# Case study: a minibinder for a HicB family antitoxin

The target was a bacterial HicB family antitoxin from a type II toxin-antitoxin system: MGRKHNISYLTIQVEPNDDGFLARCGDIEGAFAEGDTVQEAIFNCIDVIQMIFEYRRERGEKVIDKIEELPEKYGLTLAFPVEV

The starting design was a 90-residue minibinder: GPFFVEFEVETEEGWVPVTIPADMTDEQIEEAFRELIETYPINEDDFRGELKFGFPLEDEDVSEEEAEEFIRLAISIFFDVLEEAEEENQ

Computed backbone of the complex, before any changes:
């Protein structure tokens, strides 16, 4: 039988900061973090997102407002500026 | 698997998505990222990027923990390959 997956697409934007890098998820209030490297900033931001999700779930709140049904795929998109 | 990781690479015409299906092995993921970085040079020092991922919430078939582990693994492999590529270009 065909399967539907309840997926929320979250976007983390990463940019240089004077002290390193800043990662922020605009879909979730308060979801931002810094890191000395790009990878660290991203992983710290994912940690914050998970803590927020856990907090909201424990309070019986909706974890996130937008959930999409994607019958074929869902995934992670990581985009970088490149010189072409 | 029912999910995958997408990477978008900015080009002169916009962002180019790079998709990593969840059923790829670590080695397949590594090779895909190596081809990407060889095709499109990425400057980590000026990194400005966008990470977009599908996170399964209340999904009957996919564990949130398993999806997160895959997401973190794919990201880790990407940066390992990027670091390796920078060393080879010295």
């Amino acid at each position: 039988m065909g399967r539907k997956h309840n997926i929320s697409y979250l976007t983390i934007q990463v940019e240089p900061n004077d002290d390193g890098f800043l990662a922020r998820c605009g879909d979730i209030e308060g979801a931002f973090a810094e890191g000395d490297t790009v990878q660290e900033a991203i992983f710290n931001c994912i940690d914050v997102i998970q803590m927020i999700f856990e907090y909201r779930r424990e309070r019986g709140e909706k974890v996130i407002d937008k959930i999409e049904e994607l019958p074929e795929k869902y995934g992670l998109t990581l985009a970088f500026p490149v010189e072409v | 698997g029912p999910f995958f990781v997408e990477f978008e690479v900015e080009t002169e015409e916009g962002w180019v998505p790079v998709t990593i299906p969840a059923d790829m092995t670590d080695e397949q993921i590594e090779e895909a990222f190596r081809e990407l970085i060889e095709t499109y040079p990425i400057n980590e020092d000026d990194f400005r990027g966008e990470l977009k991922f599908g996170f399964p919430l209340e999904d009957e078939d996919v564990s949130e923990e398993e999806a997160e582990e895959f997401i973190r693994l794919a990201i880790s492999i990407f940066f390992d390959v990027l670091e390796e590529a920078e060393e080879e270009n010295q």

In the starting complex, the binder's third strand paired with the target's S8 to V14, while its first strand ran along the target's Y74 to F80. Its second helix lay against the target helix spanning V38 to R57. All structures and outcomes here were computed, and no affinity was measured.

## Round 1: K52Q + F53T + F79H

The K52Q + F53T + F79H variant was predicted to lose affinity, and the starting design was kept. The binder's K52 had touched target Y9 and T77, its F53 had rested against target L10, I12 and L76, and its F79 had met target V38, Q39 and I42. The variant could not be placed reliably. Putting polar groups on two largely hydrophobic patches was a plausible cause.

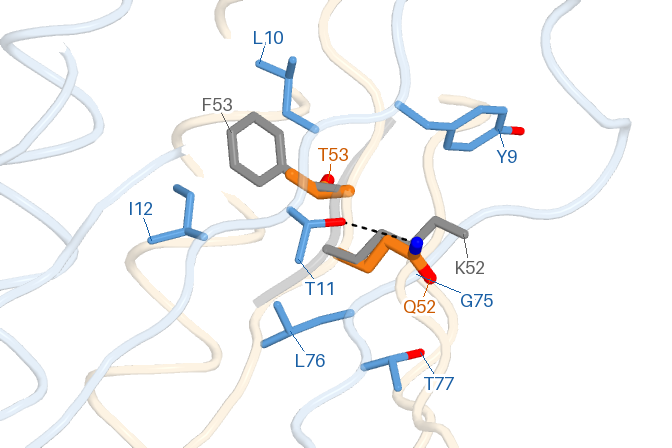
K52Q and F53T near target Y9, L10, I12 and T77, with old side chains in gray, new ones in orange and target residues in blue. Dashes in these pictures mark polar contacts in a single prediction; the text goes by what most predictions agree on, which may be fewer bonds.

## Round 2: D45E + L51V

D45E + L51V boosted predicted binding, and both changes were carried forward. Binder V51 kept the backbone hydrogen bonding to target I12 and the contacts with L76 and L78, while its side chain traded I12 for I42. Valine favors strands, which may have helped. Binder E45, like the aspartate before it, only grazed target P16 and F21. Neither change was tested alone.

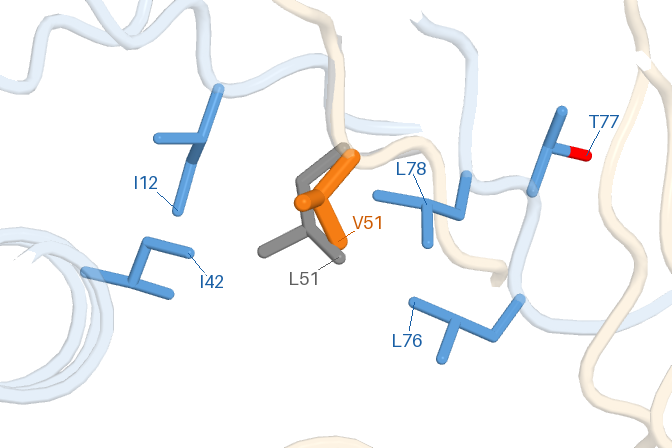
L51V among target I12, I42, L76 and L78.

## Round 3: F33V + E44L + E50S

The modelled result of F33V + E44L + E50S was greatly improved binding, and this became the best design so far. Binder S50 still touched target Q13 but gave up the glutamate's hydrogen bond to it and its contacts with T11 and A79. Binder L44 only brushed target V38, which E44 had contacted, and position 33 stayed clear of the target.

The binder also moved. Its P2 now met target H5 and I7 and made a backbone hydrogen bond to Y9, while its first strand lost contacts with target K73, G75 and L76. This rearrangement may have mattered more than any single side chain.

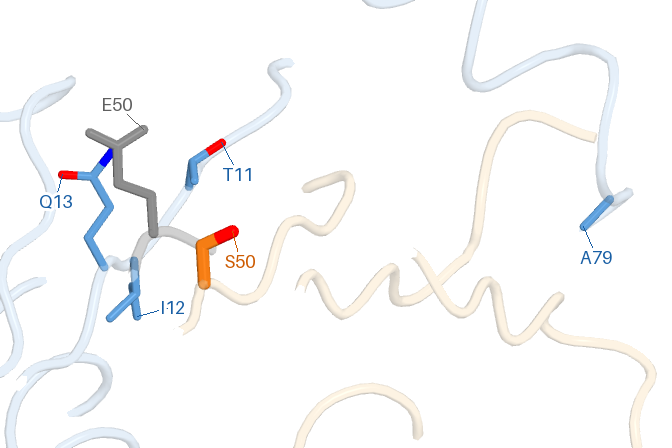
E50S beside target T11, Q13 and A79.

## Round 4: F4Y + F53I

Set against the best design so far, F4Y + F53I was a weaker predicted binder and was dropped. Binder F4 had lain against target Y9, whereas Y4 only skimmed target K73. Binder I53 kept its backbone pairing with target L10, but its side chain left L10 and I12 for I46. The binder's P2 also lost target I7 and Y9.

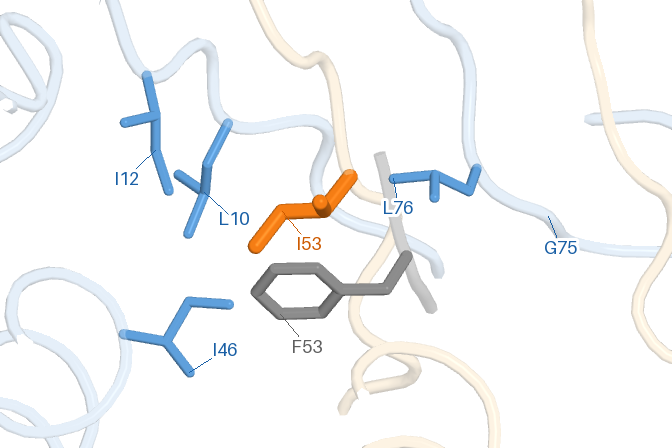
F53I near target L10, I12 and I46.

## Round 5: G1S + F4Y + F53I

The G1S + F4Y + F53I variant was expected to lose much affinity and was discarded. This time binder Y4 stayed on target Y9 and binder I53 touched target I12, yet the binder's P2 and F3 lost target I7. Only G1S distinguished this from round 4, and neither residue at that position made a steady contact, so the steeper fall had no clear local explanation.

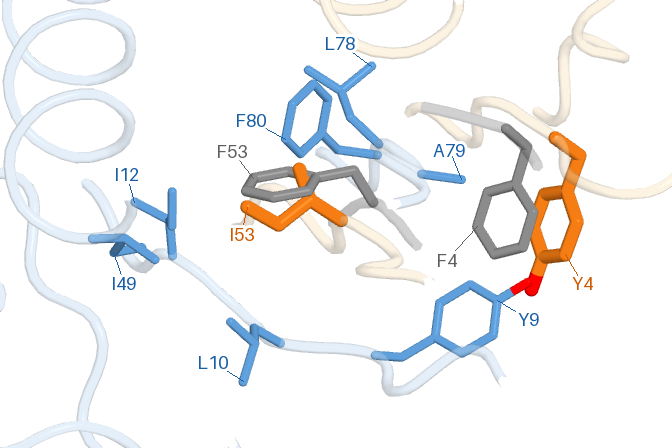
F53I and F4Y near target Y9, L10 and I12.

## Round 6: V51A + F79H

V51A + F79H sharply reduced predicted binding and was not retained. No trustworthy complex emerged. Binder V51 had paired with target I12, and alanine favors strands less. At binder position 79, histidine put a polar ring where phenylalanine had covered target V38, Q39 and I42. F79H had also been present in round 1, which made it a suspect, though an unproven one.

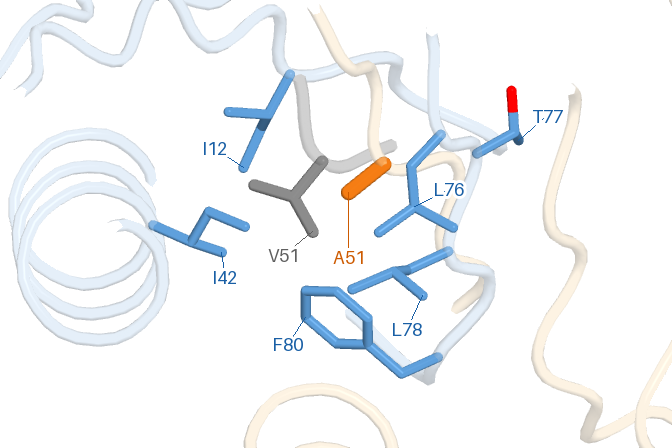
V51A near target I12, I42, L76 and L78.

## Round 7: F53I + G54P

With F53I + G54P, computed binding was essentially unaffected, and the best design so far stayed in place. Binder I53 again exchanged target L10 and I12 for I46 while keeping its backbone pairing. Binder P54 pressed against target Y9, which glycine had scarcely reached. The binder's P2 lost its contacts, but its F4 gained a backbone hydrogen bond to target Y9. These gains may have offset the losses.

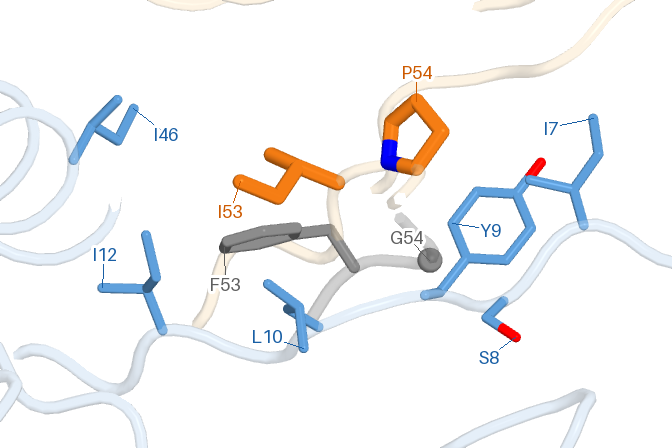
F53I and G54P near target Y9, L10, I12 and I46.

## Round 8: F53V + E68H

The F53V + E68H variant was a much weaker binder in the prediction and was set aside. Binder V53 held the backbone pairing but lost the side-chain contacts with target L10 and I12. Binder H68 preserved the glutamate's hydrogen bond to target Q50, so the smaller side chain at 53 seemed the likelier cause.

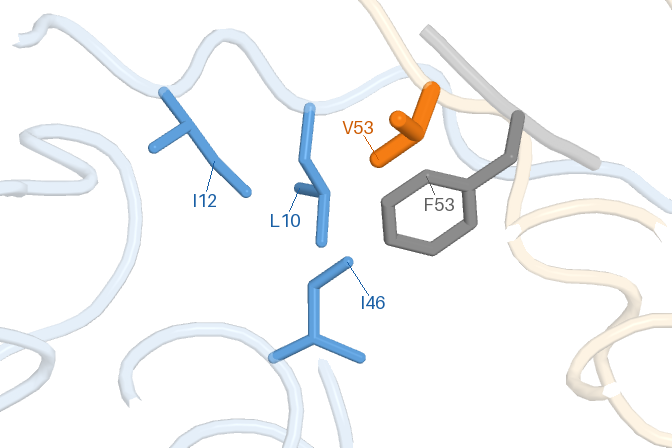
F53V near target L10, I12 and I46.

## Round 9: F55I + E68T

F55I + E68T was predicted to cost affinity and was not kept. Binder I55 remained paired with target S8 but lost the aromatic contact with the target's F53. Binder T68, shorter than glutamate, no longer hydrogen-bonded to target Q50. Either loss of reach could have contributed.

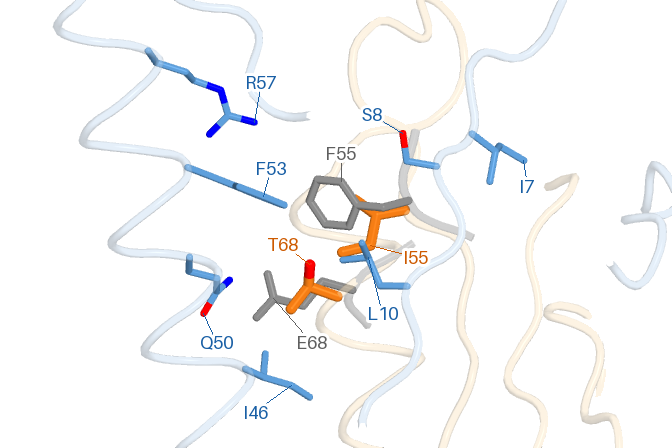
F55I and E68T near target S8, Q50 and F53.

## Round 10: V51I + E64K

V51I + E64K greatly reduced modelled binding, and both changes were dropped. Binder I51 added contacts with target I42, L76 and L78. Binder E64, however, had formed a salt bridge with target R57, and lysine placed a positive charge beside that arginine. Repulsion was the more obvious explanation, although the binder also shifted and its P2 and F4 lost target Y9.

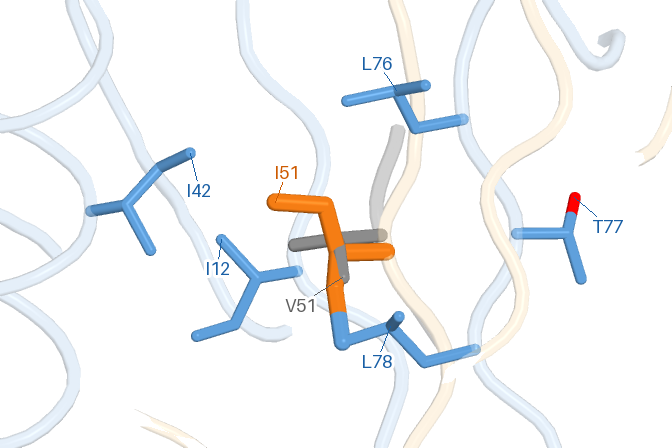
V51I among target I12, I42, L76 and L78.

## Round 11: K52A + F53I + A67V

For K52A + F53I + A67V, the prediction was far poorer binding, and the variant was discarded. Binder A52 left target Y9 and paired with target L76 and T77, while binder I53 touched target I12 and I46. Binder V67 just reached target Y74. New contacts with the target's C-terminal segment apparently did not make up for the binder's P2 losing target H5, I7 and Y9.

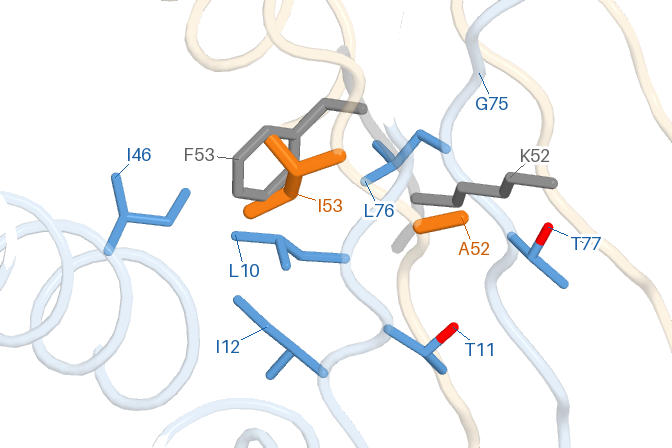
F53I and K52A near target L10, I12, L76 and T77.

## Round 12: R48D + F53I + G54P

Compared with the best design so far, R48D + F53I + G54P was a far weaker predicted binder and was rejected. Binder I53 again met target I46, and binder P54 touched target Y9 and Y74 to L76. Those two changes had been neutral together in round 7, which pointed to R48D. Binder R48 had contacted target P16 and formed a salt bridge with E15. Aspartate, short and negatively charged, could not replace it.

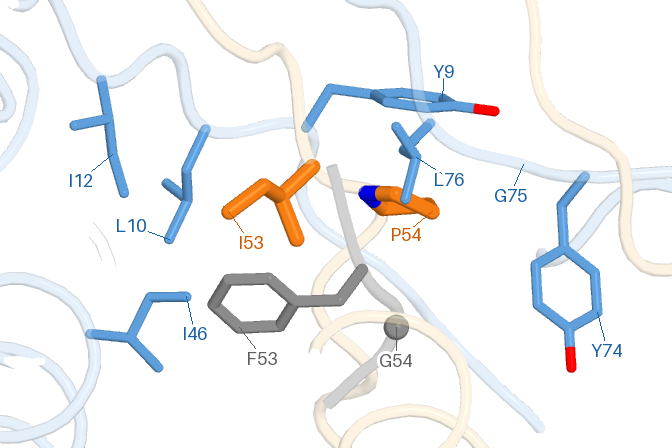
F53I and G54P near target Y9, I46, Y74 and L76.

## Round 13: F53L + L57K + F70Y

The F53L + L57K + F70Y variant was computed to lose a great deal of affinity and was not carried forward. Binder L53 touched target I12, I46 and L76, but its side chain left L10. Binder K57 kept a contact with target N6 while losing the leucine's backbone pairing there and its contacts with I7 and S8, which may have frayed the paired strands. Binder position 70 had no lasting contact either way.

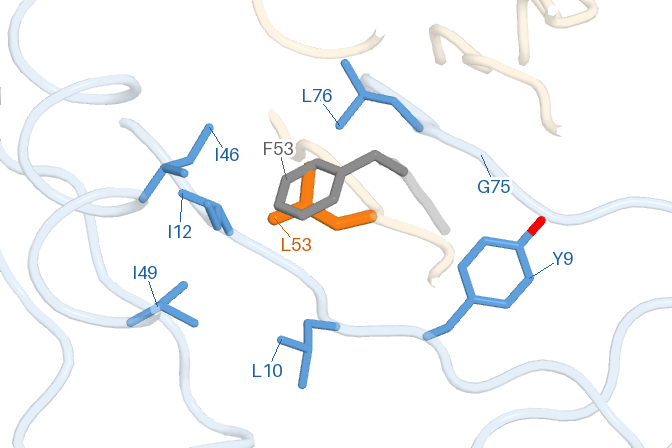
F53L near target L10, I12, I46 and L76.

## Round 14: L44W + F47L

L44W + F47L strongly reduced expected binding and was abandoned. Binder F47 had leaned on target V38, which the smaller leucine hardly reached. Binder W44 lost even the light contacts of L44 with target F21 and V38. The salt bridge from binder R48 to target E15 also disappeared, suggesting that the whole loop had been disturbed.

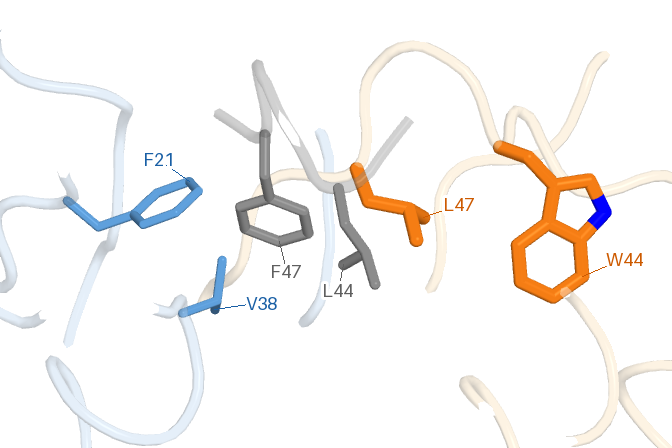
F47L and L44W near target F21 and V38.

## Round 15: K52R + S76G

The predicted outcome of K52R + S76G was much poorer binding, so neither change was kept. Binder R52 touched target Y9 as lysine had, and binder G76, like serine, only brushed target Q39 and F43. These contacts did not explain the loss. Glycine may have destabilized the binder's second helix, and the binder did shift, with its F3 and L57 losing target I7.

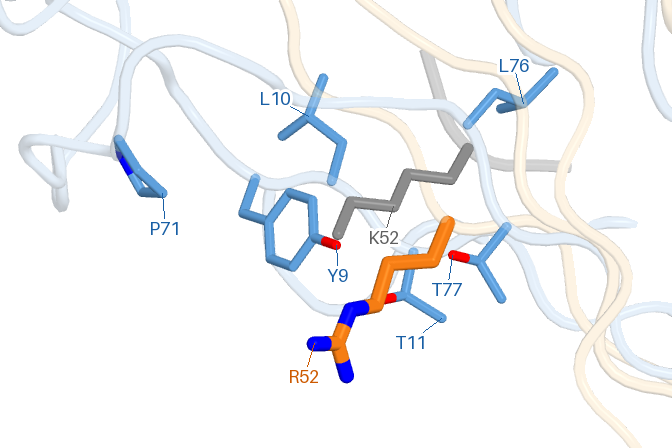
K52R near target Y9, T11 and T77.

## Round 16: D23L + F53A

D23L + F53A made a far weaker binder in the model and was dropped. Binder position 23 had no steady target contact before or after. Binder A53 retained the backbone pairing with target L10, but its methyl group did not cover L10 and I12. That lost hydrophobic contact was the likelier cause, although an effect of D23L on the fold remained possible.

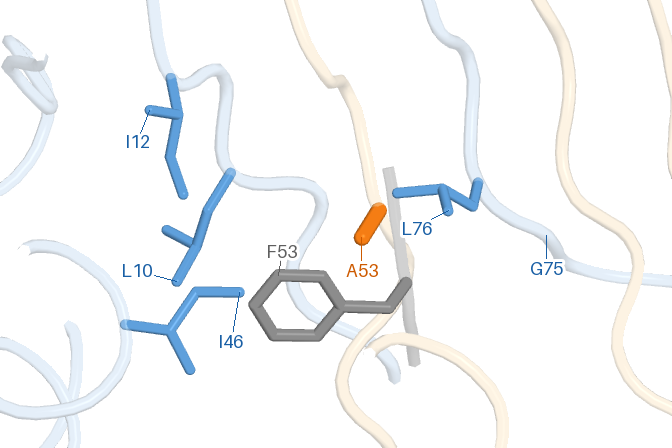
F53A near target L10, I12 and I46.

## Round 17: F53I + F55I + L57E

The F53I + F55I + L57E variant was predicted to lose affinity heavily and was not adopted. All three binder residues kept their backbone pairing. Binder I53 lost target I12, while binder I55 touched target L10 and F53. Binder E57 hydrogen-bonded to target S8 but lost I7, as did the binder's P2 and F3. The new polar bond seemed a poor exchange for that hydrophobic cover.

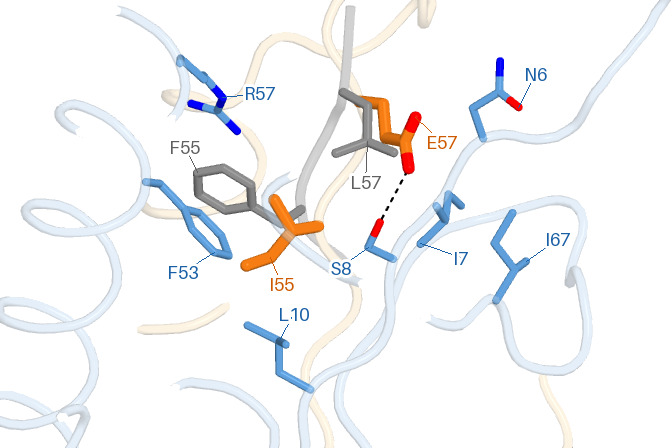
L57E and F55I near target N6, I7, S8 and F53.

## Round 18: F3T + F53I

F3T + F53I greatly reduced predicted binding and was discarded. Binder F3 had rested on target I7, whereas T3 lay against target K73 and Y74. Binder I53 once more left target L10 and I12 for I46. The binder's L57 also lost target N6 and I7, suggesting a looser hold on the target's N-terminal segment.

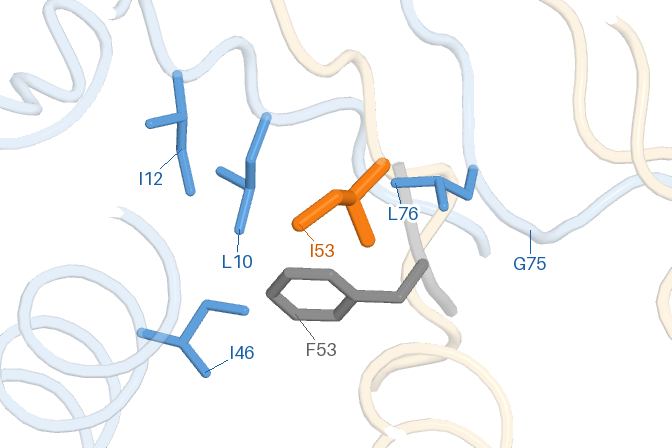
F53I near target L10, I12 and I46.

## The final design

The best design overall came from round 3 and carried F33V + E44L + D45E + E50S + L51V: GPFFVEFEVETEEGWVPVTIPADMTDEQIEEAVRELIETYPINLEDFRGSVKFGFPLEDEDVSEEEAEEFIRLAISIFFDVLEEAEEENQ

Its interface was modelled with confidence, and its predicted binding was far better than that of the starting design.

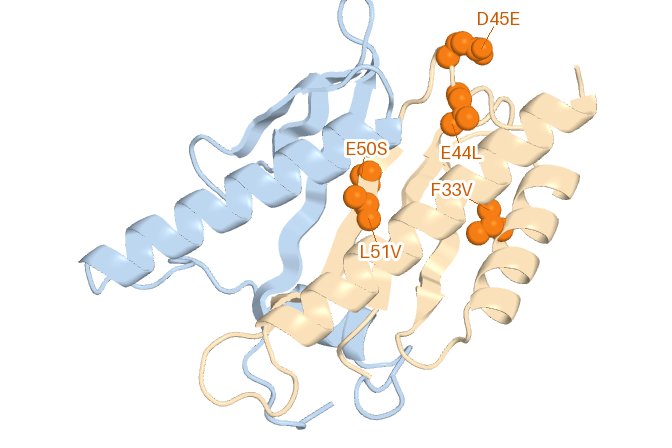
The final complex, with the target in pale blue, the binder in pale orange and side chains that differ from the start as orange spheres.

## What the target wants

The predictions favored a binder that paired its backbone with the target's N6 to V14 through positions 49, 51, 53, 55 and 57. Valine suited binder position 51, and phenylalanine at 53 covered target L10 and I12. Every variant that replaced this phenylalanine fared worse, except F53I + G54P, which broke even.

Hydrophobic cover was favored at both ends of the pairing. At one end, binder P2, F3 and L57 gathered around target I7, with binder F4 and K52 on target Y9 and binder F55 on the target's F53. At the other, binder F47 and F79 met target V38, and binder I75 lay on target I42 and F43. Around these contacts, the favored design matched charges, with binder R48 against target E15, binder E64 against target R57 and binder R72 against target D47. Binder E68 added a hydrogen bond to target Q50.

The predictions argued against reversing the charge at binder position 48 or 64, shrinking the aromatic side chains, and putting polar or charged residues at binder positions 3, 57 or 79. Extra contacts with the target's C-terminal segment did not compensate for losses around its I7 and Y9. Because the changes came in groups, most of these preferences remained inferences.